Antibody variants against small ubiquitin-related modifier 1

The target is small ubiquitin-related modifier 1 from zebrafish (Danio rerio): MSDTETKPSSDGGEKKDGEYIKLKVIGQDNSEIHFKVKMTTHLKKLKESYSQRQGVPVNSLRFLFEGQRITDNLTPKELGMEDEDVIEVYQEQTGG

The starting antibody Fv, with VH and VL each numbered sequentially: VH: EVQLVQSGAEVKKPGESLKISCKGSGYTYTHYRMGWVRQMPGKGLEWMGIIRLDTGRTRYSPSFQGQVTISADKSISTAYLQWSSLKASDTAMYYCARTTSRKYYGIHFKYWGQGTLVTVSS VL: QSVLTQPPSVSGAPGQRVTISCTGSSSYIGPGTSVHWYQQLPGTAPKLLIYGNNNRPSGVPDRFSGSKSGTSASLAITGLQSEDEADYYCQSYEVISRLLVFGGGTKLTVL

Here is the predicted structure of the unmutated complex.
Amino acid sequence: MSDTETKPSSDGGEKKDGEYIKLKVIGQDNSEIHFKVKMTTHLKKLKESYSQRQGVPVNSLRFLFEGQRITDNLTPKELGMEDEDVIEVYQEQTGG
Amino acid sequence: EVQLVQSGAEVKKPGESLKISCKGSGYTYTHYRMGWVRQMPGKGLEWMGIIRLDTGRTRYSPSFQGQVTISADKSISTAYLQWSSLKASDTAMYYCARTTSRKYYGIHFKYWGQGTLVTVSS
Amino acid sequence: QSVLTQPPSVSGAPGQRVTISCTGSSSYIGPGTSVHWYQQLPGTAPKLLIYGNNNRPSGVPDRFSGSKSGTSASLAITGLQSEDEADYYCQSYEVISRLLVFGGGTKLTVL
Repeated sequence: MSDTETKPSSDGGEKKDGEYIKLKVIGQDNSEIHFKVKMTTHLKKLKESYSQRQGVPVNSLRFLFEGQRITDNLTPKELGMEDEDVIEVYQEQTGG
Repeated sequence: EVQLVQSGAEVKKPGESLKISCKGSGYTYTHYRMGWVRQMPGKGLEWMGIIRLDTGRTRYSPSFQGQVTISADKSISTAYLQWSSLKASDTAMYYCARTTSRKYYGIHFKYWGQGTLVTVSS
Repeated sequence: QSVLTQPPSVSGAPGQRVTISCTGSSSYIGPGTSVHWYQQLPGTAPKLLIYGNNNRPSGVPDRFSGSKSGTSASLAITGLQSEDEADYYCQSYEVISRLLVFGGGTKLTVL
């Protein structure tokens, strides 16, 4: 079967379940830390690893993806994440 | 101050190509998303698509996927909306709009261009 | 037909209070979502009026307010003035599908 010149119209780099994507984690100081995660892996480890690097308890931080709070058992697949997507981190202590 | 300045009005015939622009100033052209919004005469706002200015990655509304091309040139702080073959039904006002750098409250548009009127008639 | 439903028009006399509703499915307006509002004065570009359900950008008068309950969001305008005559749009963003949607718009007439 010969290749066609046109690709499927899928946009945004959707990945197989076992493949890794790169997520950018951006703190309030605009620093970036990059993580490679599987599409089906719970994001708990990413949150813990980031918190350890920052030297603070994980429950002192709020992790957001495009306005949605990331709880420990959410996966990149459940959130519809794609390669190069951004997680924003904020402090919980101000209530806001 | 943040400003989005769009290219001037266009009068075109069906089948012609067109590329309109949106030049941003007053900010660093990174981490923002630029959207394009269509408003047909007497009608409401329609989201066409959005581009991440740091990666060039686009996302289109299903109604516009394959109908237009959204692109950007970071070196001159400019986003583009492009048609390969215009139709009379493309007659509308087209706005560019930029998000904030952070998406704490989800994707929304704080800054808007003045609009580009595109008229397509035979 | 828009995914977000707004009344086509509302009206009020100067000084009165009006509200504009925006309803949709829980994925667009339910818990954890944010609804934003834009004002479009005749012949001008839209302007962000309310973001994140109930926040006003700098320069927006406090007579404009937003709220959200269940699958309905509301824009309230008190002390109605003739310059409030405009089209108003709600907007939300669904993260999973990555779809951004506007309501169909509401024309506000000041009597």

All structures and binding outcomes here are computed predictions, untested by experiment.

Could VL R98→N weaken the interaction with the target?

Prediction: Yes, it likely weakens it a great deal. In the starting design, this CDR-L3 arginine forms salt bridges with target E66 and D85. Asparagine is shorter and uncharged, so it probably cannot serve either acid, although the variant has no reliable modelled pose in which to check. The starting design remains the current lead.

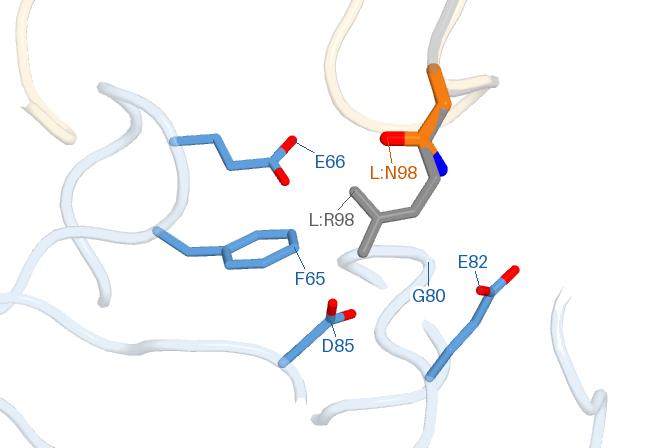
VL R98→N overlaid on the earlier pose, with the old side chain gray, the new one orange, and target F65, E66, G80, E82 and D85 blue. Each close-up shows one of several predicted models, with close polar atoms joined by dashes; some don't hold up in repeat predictions, and the text doesn't count them.

Would VH R33→Y be a step backward for this binder?

Prediction: No, a step forward. The CDR-H1 arginine's salt bridge with target E66 becomes a hydrogen bond from tyrosine. Elsewhere, VH H31 trades a hydrogen bond to target E32 for packing against target V86, and VH Y104 stops packing against target R62. Since VL R98 already offers E66 a positive charge, a neutral partner may fit better here. This variant becomes the current lead.

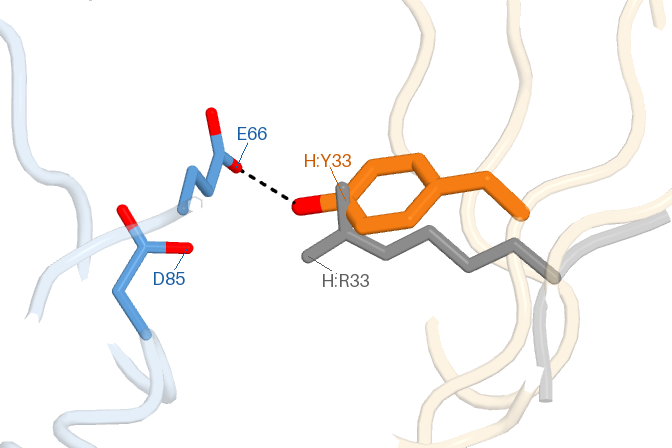
VH R33→Y beside target E66 and D85.

Does VH T55→R hurt or help binding to the target?

Prediction: It hurts badly. The CDR-H2 threonine only grazes target E84. Arginine lies against target E82, forms a salt bridge with it and hydrogen bonds to the backbone of target D83, but the antibody now sits in a different pose. Those attractive contacts may come at the cost of a better overall arrangement, and the substitution is dropped.

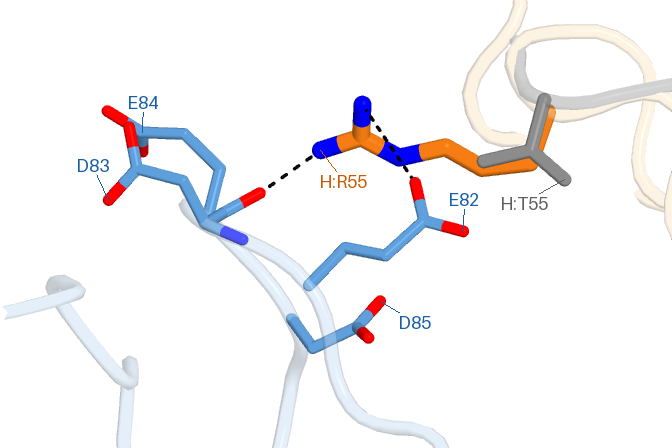
VH T55→R near target E82, D83, E84 and D85, with the old binder overlaid on the new pose.

Could VH I107→K loosen the antibody's hold on the target?

Prediction: Yes, and probably by a lot. The CDR-H3 isoleucine makes only glancing contact with target E66. Lysine looks like a natural partner for that acid, yet the variant cannot be placed on the target with confidence. Isoleucine stays, its hydrophobic bulk perhaps helping to support the loop.

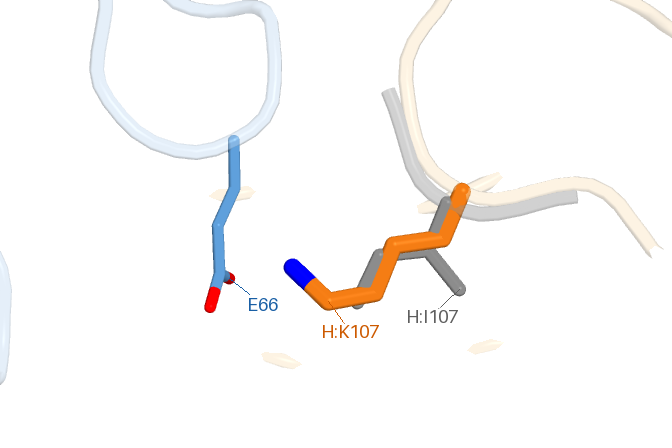
VH I107→K overlaid on the earlier pose, next to target E66.

Would VH R102→I set this binder back?

Prediction: Yes, binding worsens sharply. This CDR-H3 arginine hydrogen bonds to the target's G27 backbone, N30 and Y90, and rests against its E88. Isoleucine merely brushes E88 and Y90. A short hydrocarbon side chain has neither arginine's reach nor its hydrogen bond donors, which likely explains the loss. The current lead keeps arginine.

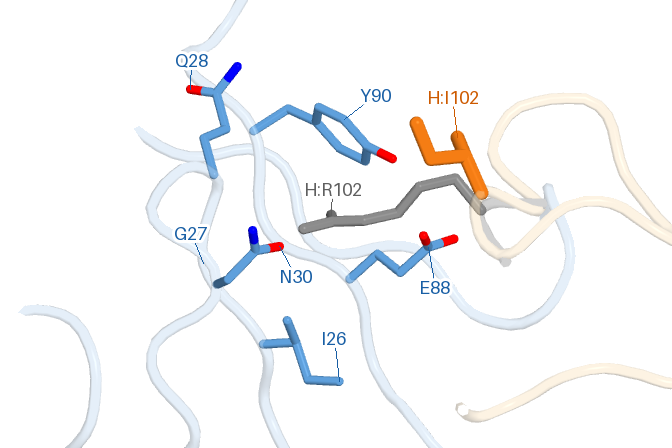
VH R102→I among target G27, N30, E88 and Y90.

Does VH Y104→E hurt or help the interaction?

Prediction: It helps. The CDR-H3 tyrosine hydrogen bonds to target R62 and packs against target L64 and Y90. Glutamate preserves that packing and makes a salt bridge with R62. The opposite charges suit each other, though this trial alone cannot show that they cause the gain. The substitution joins VH Y33 in the current lead.

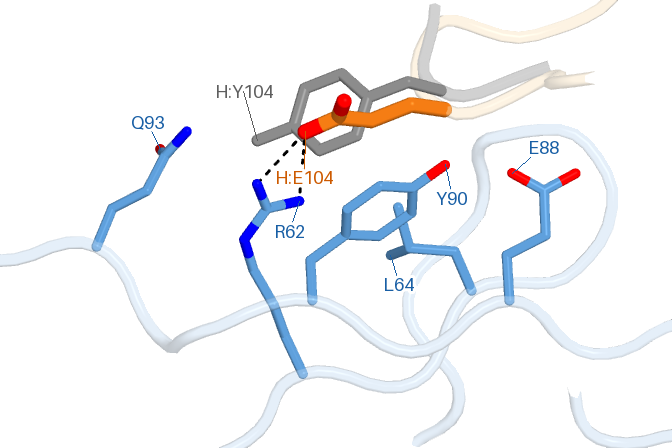
VH Y104→E with target R62, L64 and Y90.

Could VH R57→E weaken binding?

Prediction: Yes, it likely weakens it severely. The CDR-H2 arginine lies along target E82, forms salt bridges with target E82 and D85, and hydrogen bonds to the target's D83 backbone. With glutamate, no dependable pose emerges. Repulsion from this acidic loop is the probable reason, and arginine is retained.

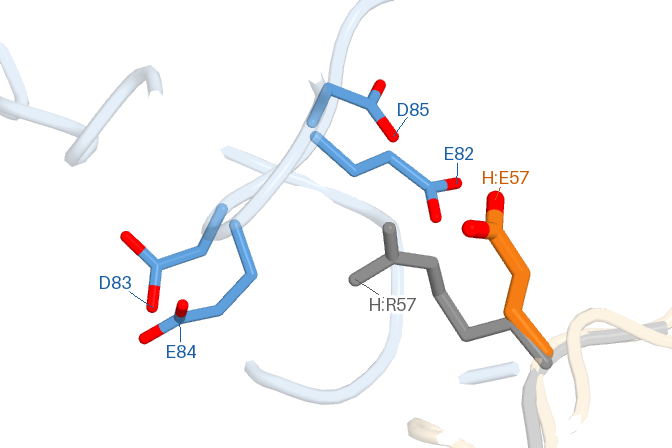
VH R57→E overlaid on the earlier pose, beside target E82, D83, E84 and D85.

Would VH K103→L together with VH K110→L be a step backward?

Prediction: No, the pair is a step forward. At VH 103, leucine keeps the main-chain hydrogen bonds to the target's G67 backbone and to its E88, and adds packing against target E66. VH 110, also in CDR-H3, has no consistent target contact as either residue. The added packing may help, but so might an indirect effect on the loop, and this trial cannot separate them. Both leucines enter the current lead.

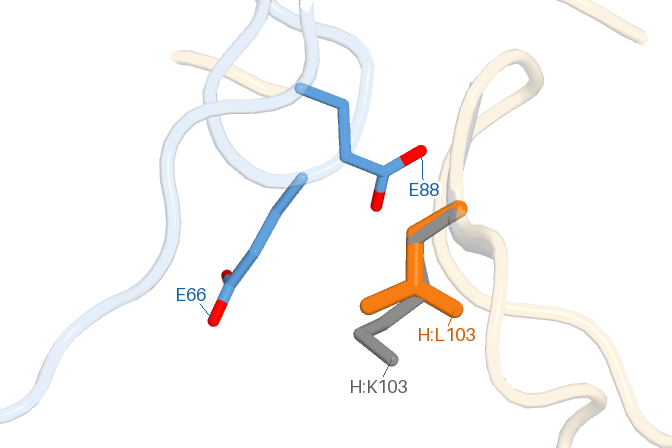
VH K103→L with target E66 and E88.

Is VH I107→N a help or a hindrance to binding?

Prediction: A major hindrance. Asparagine turns isoleucine's faint contact with target E66 into a hydrogen bond. VL V95 gains packing against target F65 and VL R98 a salt bridge with target D85, while VH R59 loses its salt bridge with target E66. These changes do not readily explain so large a drop. Both polar replacements fare poorly, suggesting a structural role for the isoleucine, which stays.

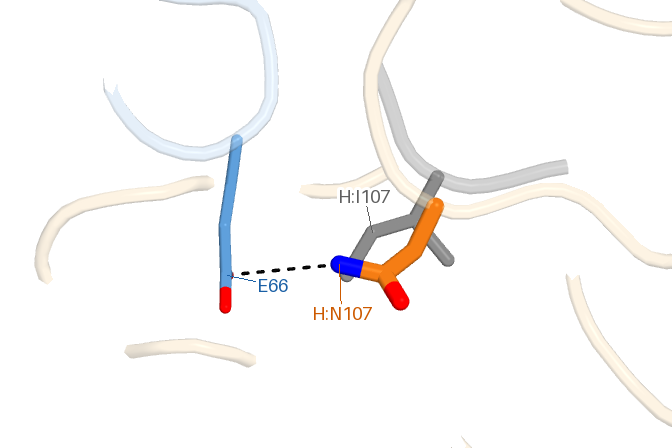
VH I107→N next to target E66.

Could VL V95→T weaken the interaction?

Prediction: Unlikely; it should stay similar. Valine and threonine have nearly the same branched shape, and both rest against target Q68 from this CDR-L3 position. The added hydroxyl appears to make little difference, so the current lead keeps valine.

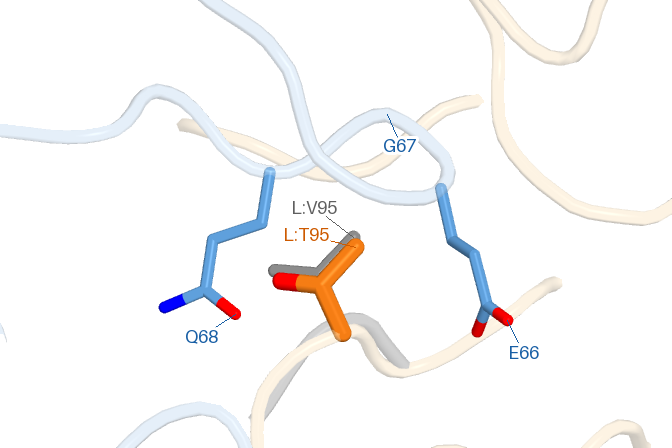
VL V95→T beside target E66, G67 and Q68.

Would VH H31→Y move this binder backward?

Prediction: No, it is more like standing still. The CDR-H1 histidine packs against target V86, and the larger tyrosine reaches target I26 as well. Either ring seems to suit this hydrophobic patch, but the extra contact brings no clear benefit and histidine remains.

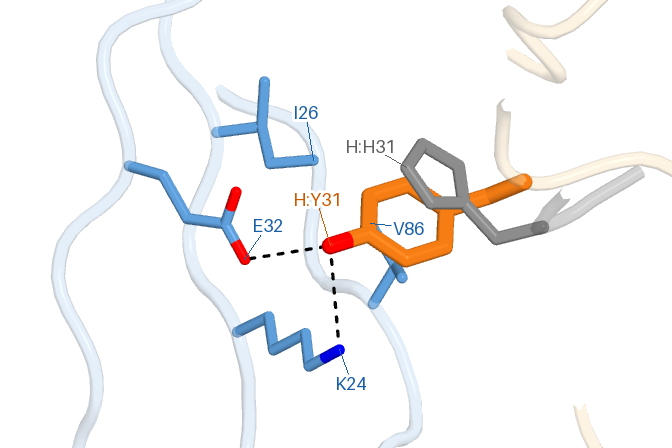
VH H31→Y near target K24, I26, E32 and V86.

Does VH E104→R hurt or help binding to the target?

Prediction: Neither. The salt bridge with target R62 gives way to two positive charges close together, and packing continues against target Y90 but not L64. Meanwhile, VH H31 gains contact with target I26 and VH R102 with target E88, which may compensate. Glutamate stays, but its charge looks dispensable.

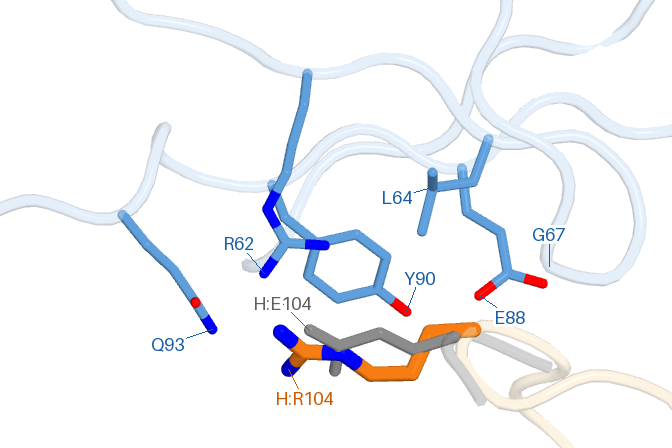
VH E104→R with target R62, L64 and Y90.

Could VH R102→L weaken the antibody's grip?

Prediction: Yes, it likely does. In the current lead, arginine hydrogen bonds to the target's G27 backbone and N30. Leucine loses both bonds and only skims target E88 and Y90. As with isoleucine, a nonpolar side chain seems a poor match for this polar loop, and it is not carried forward.

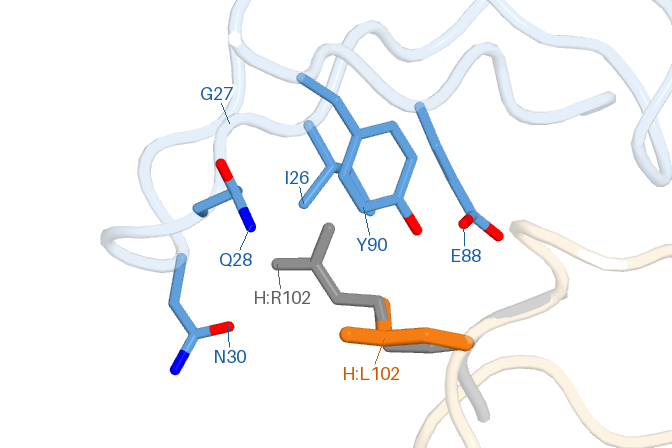
VH R102→L among target G27, N30, E88 and Y90.

Would VH E104→F be a setback?

Prediction: No, binding holds about level. Phenylalanine gives up the salt bridge with target R62 but still packs against target L64 and Y90, while VH R102 gains packing and a salt bridge with target E88. The contacts leave it unclear why phenylalanine matches glutamate when tyrosine, in an earlier background, falls short. The current lead is unchanged.

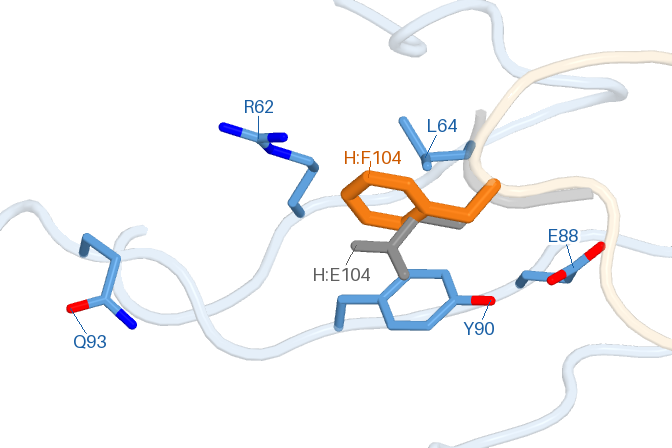
VH E104→F with target R62, L64, E88 and Y90.

Does VH T55→Y hurt or help this binder?

Prediction: Neither. Where threonine hardly meets target E84, tyrosine packs against it and adds a hydrogen bond. However, VH Y33 loses its packing against target E66, so the effects may cancel. Tolerance of tyrosine suggests that size alone is not arginine's problem at this position. Threonine is kept.

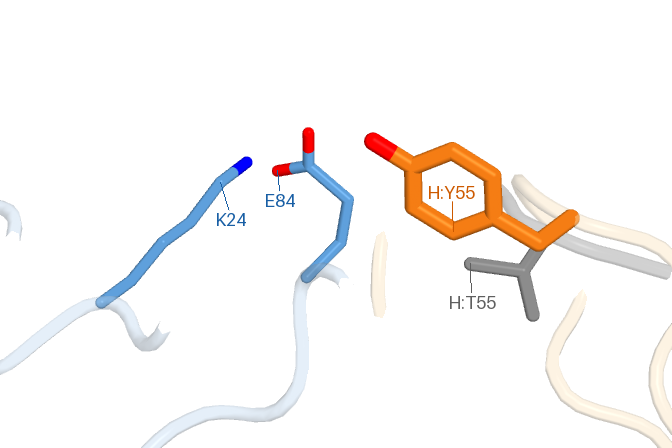
VH T55→Y beside target K24 and E84.

The best design overall carries VH R33→Y, K103→L, Y104→E and K110→L. It has a confidently modelled interface and is predicted to bind far better than the starting design.

Its sequence is: VH: EVQLVQSGAEVKKPGESLKISCKGSGYTYTHYYMGWVRQMPGKGLEWMGIIRLDTGRTRYSPSFQGQVTISADKSISTAYLQWSSLKASDTAMYYCARTTSRLEYGIHFLYWGQGTLVTVSS VL: QSVLTQPPSVSGAPGQRVTISCTGSSSYIGPGTSVHWYQQLPGTAPKLLIYGNNNRPSGVPDRFSGSKSGTSASLAITGLQSEDEADYYCQSYEVISRLLVFGGGTKLTVL

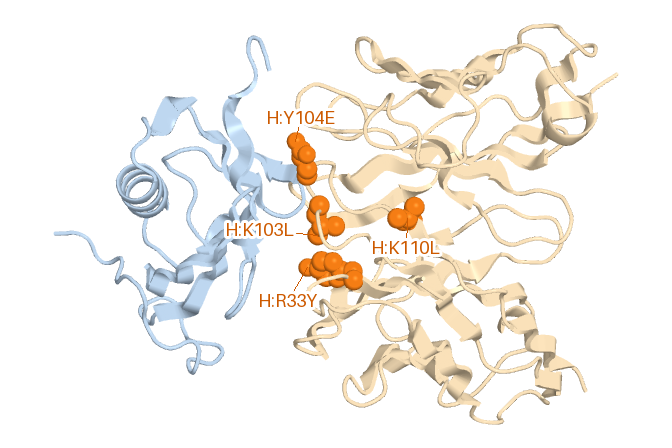
The whole final complex, with the target pale blue, the antibody pale orange and the side chains that differ from the start as orange spheres.

The predictions favor a binder that meets this target's acidic loops with well-placed arginines. VH R52 and R57 engage the target stretch from E82 to D85, while VH R59 and VL R98 pair with target E66. That glutamate also takes hydrogen bonds from VL Y93 and VH Y33, where tyrosine is preferred to arginine.

In CDR-H3, they favor a long hydrogen bond donor at VH 102 to reach target G27 and N30, and hydrophobic isoleucine at VH 107. Leucines at VH 103 and 110 are favored as a pair, with the backbone of 103 bonded to the target. At VH 104, glutamate, arginine and phenylalanine perform similarly, all packing against target Y90. There is also room for tyrosine at VH 31 or 55 and threonine at VL 95.

The changes to avoid, by these predictions, are reversing the charge at VH 57, replacing VL R98 with a short neutral residue, and making VH 102 aliphatic or VH 107 polar. Nor does an acidic surface welcome positive charge everywhere: arginine at VH 55 and lysine at VH 107 are both expected to weaken binding greatly.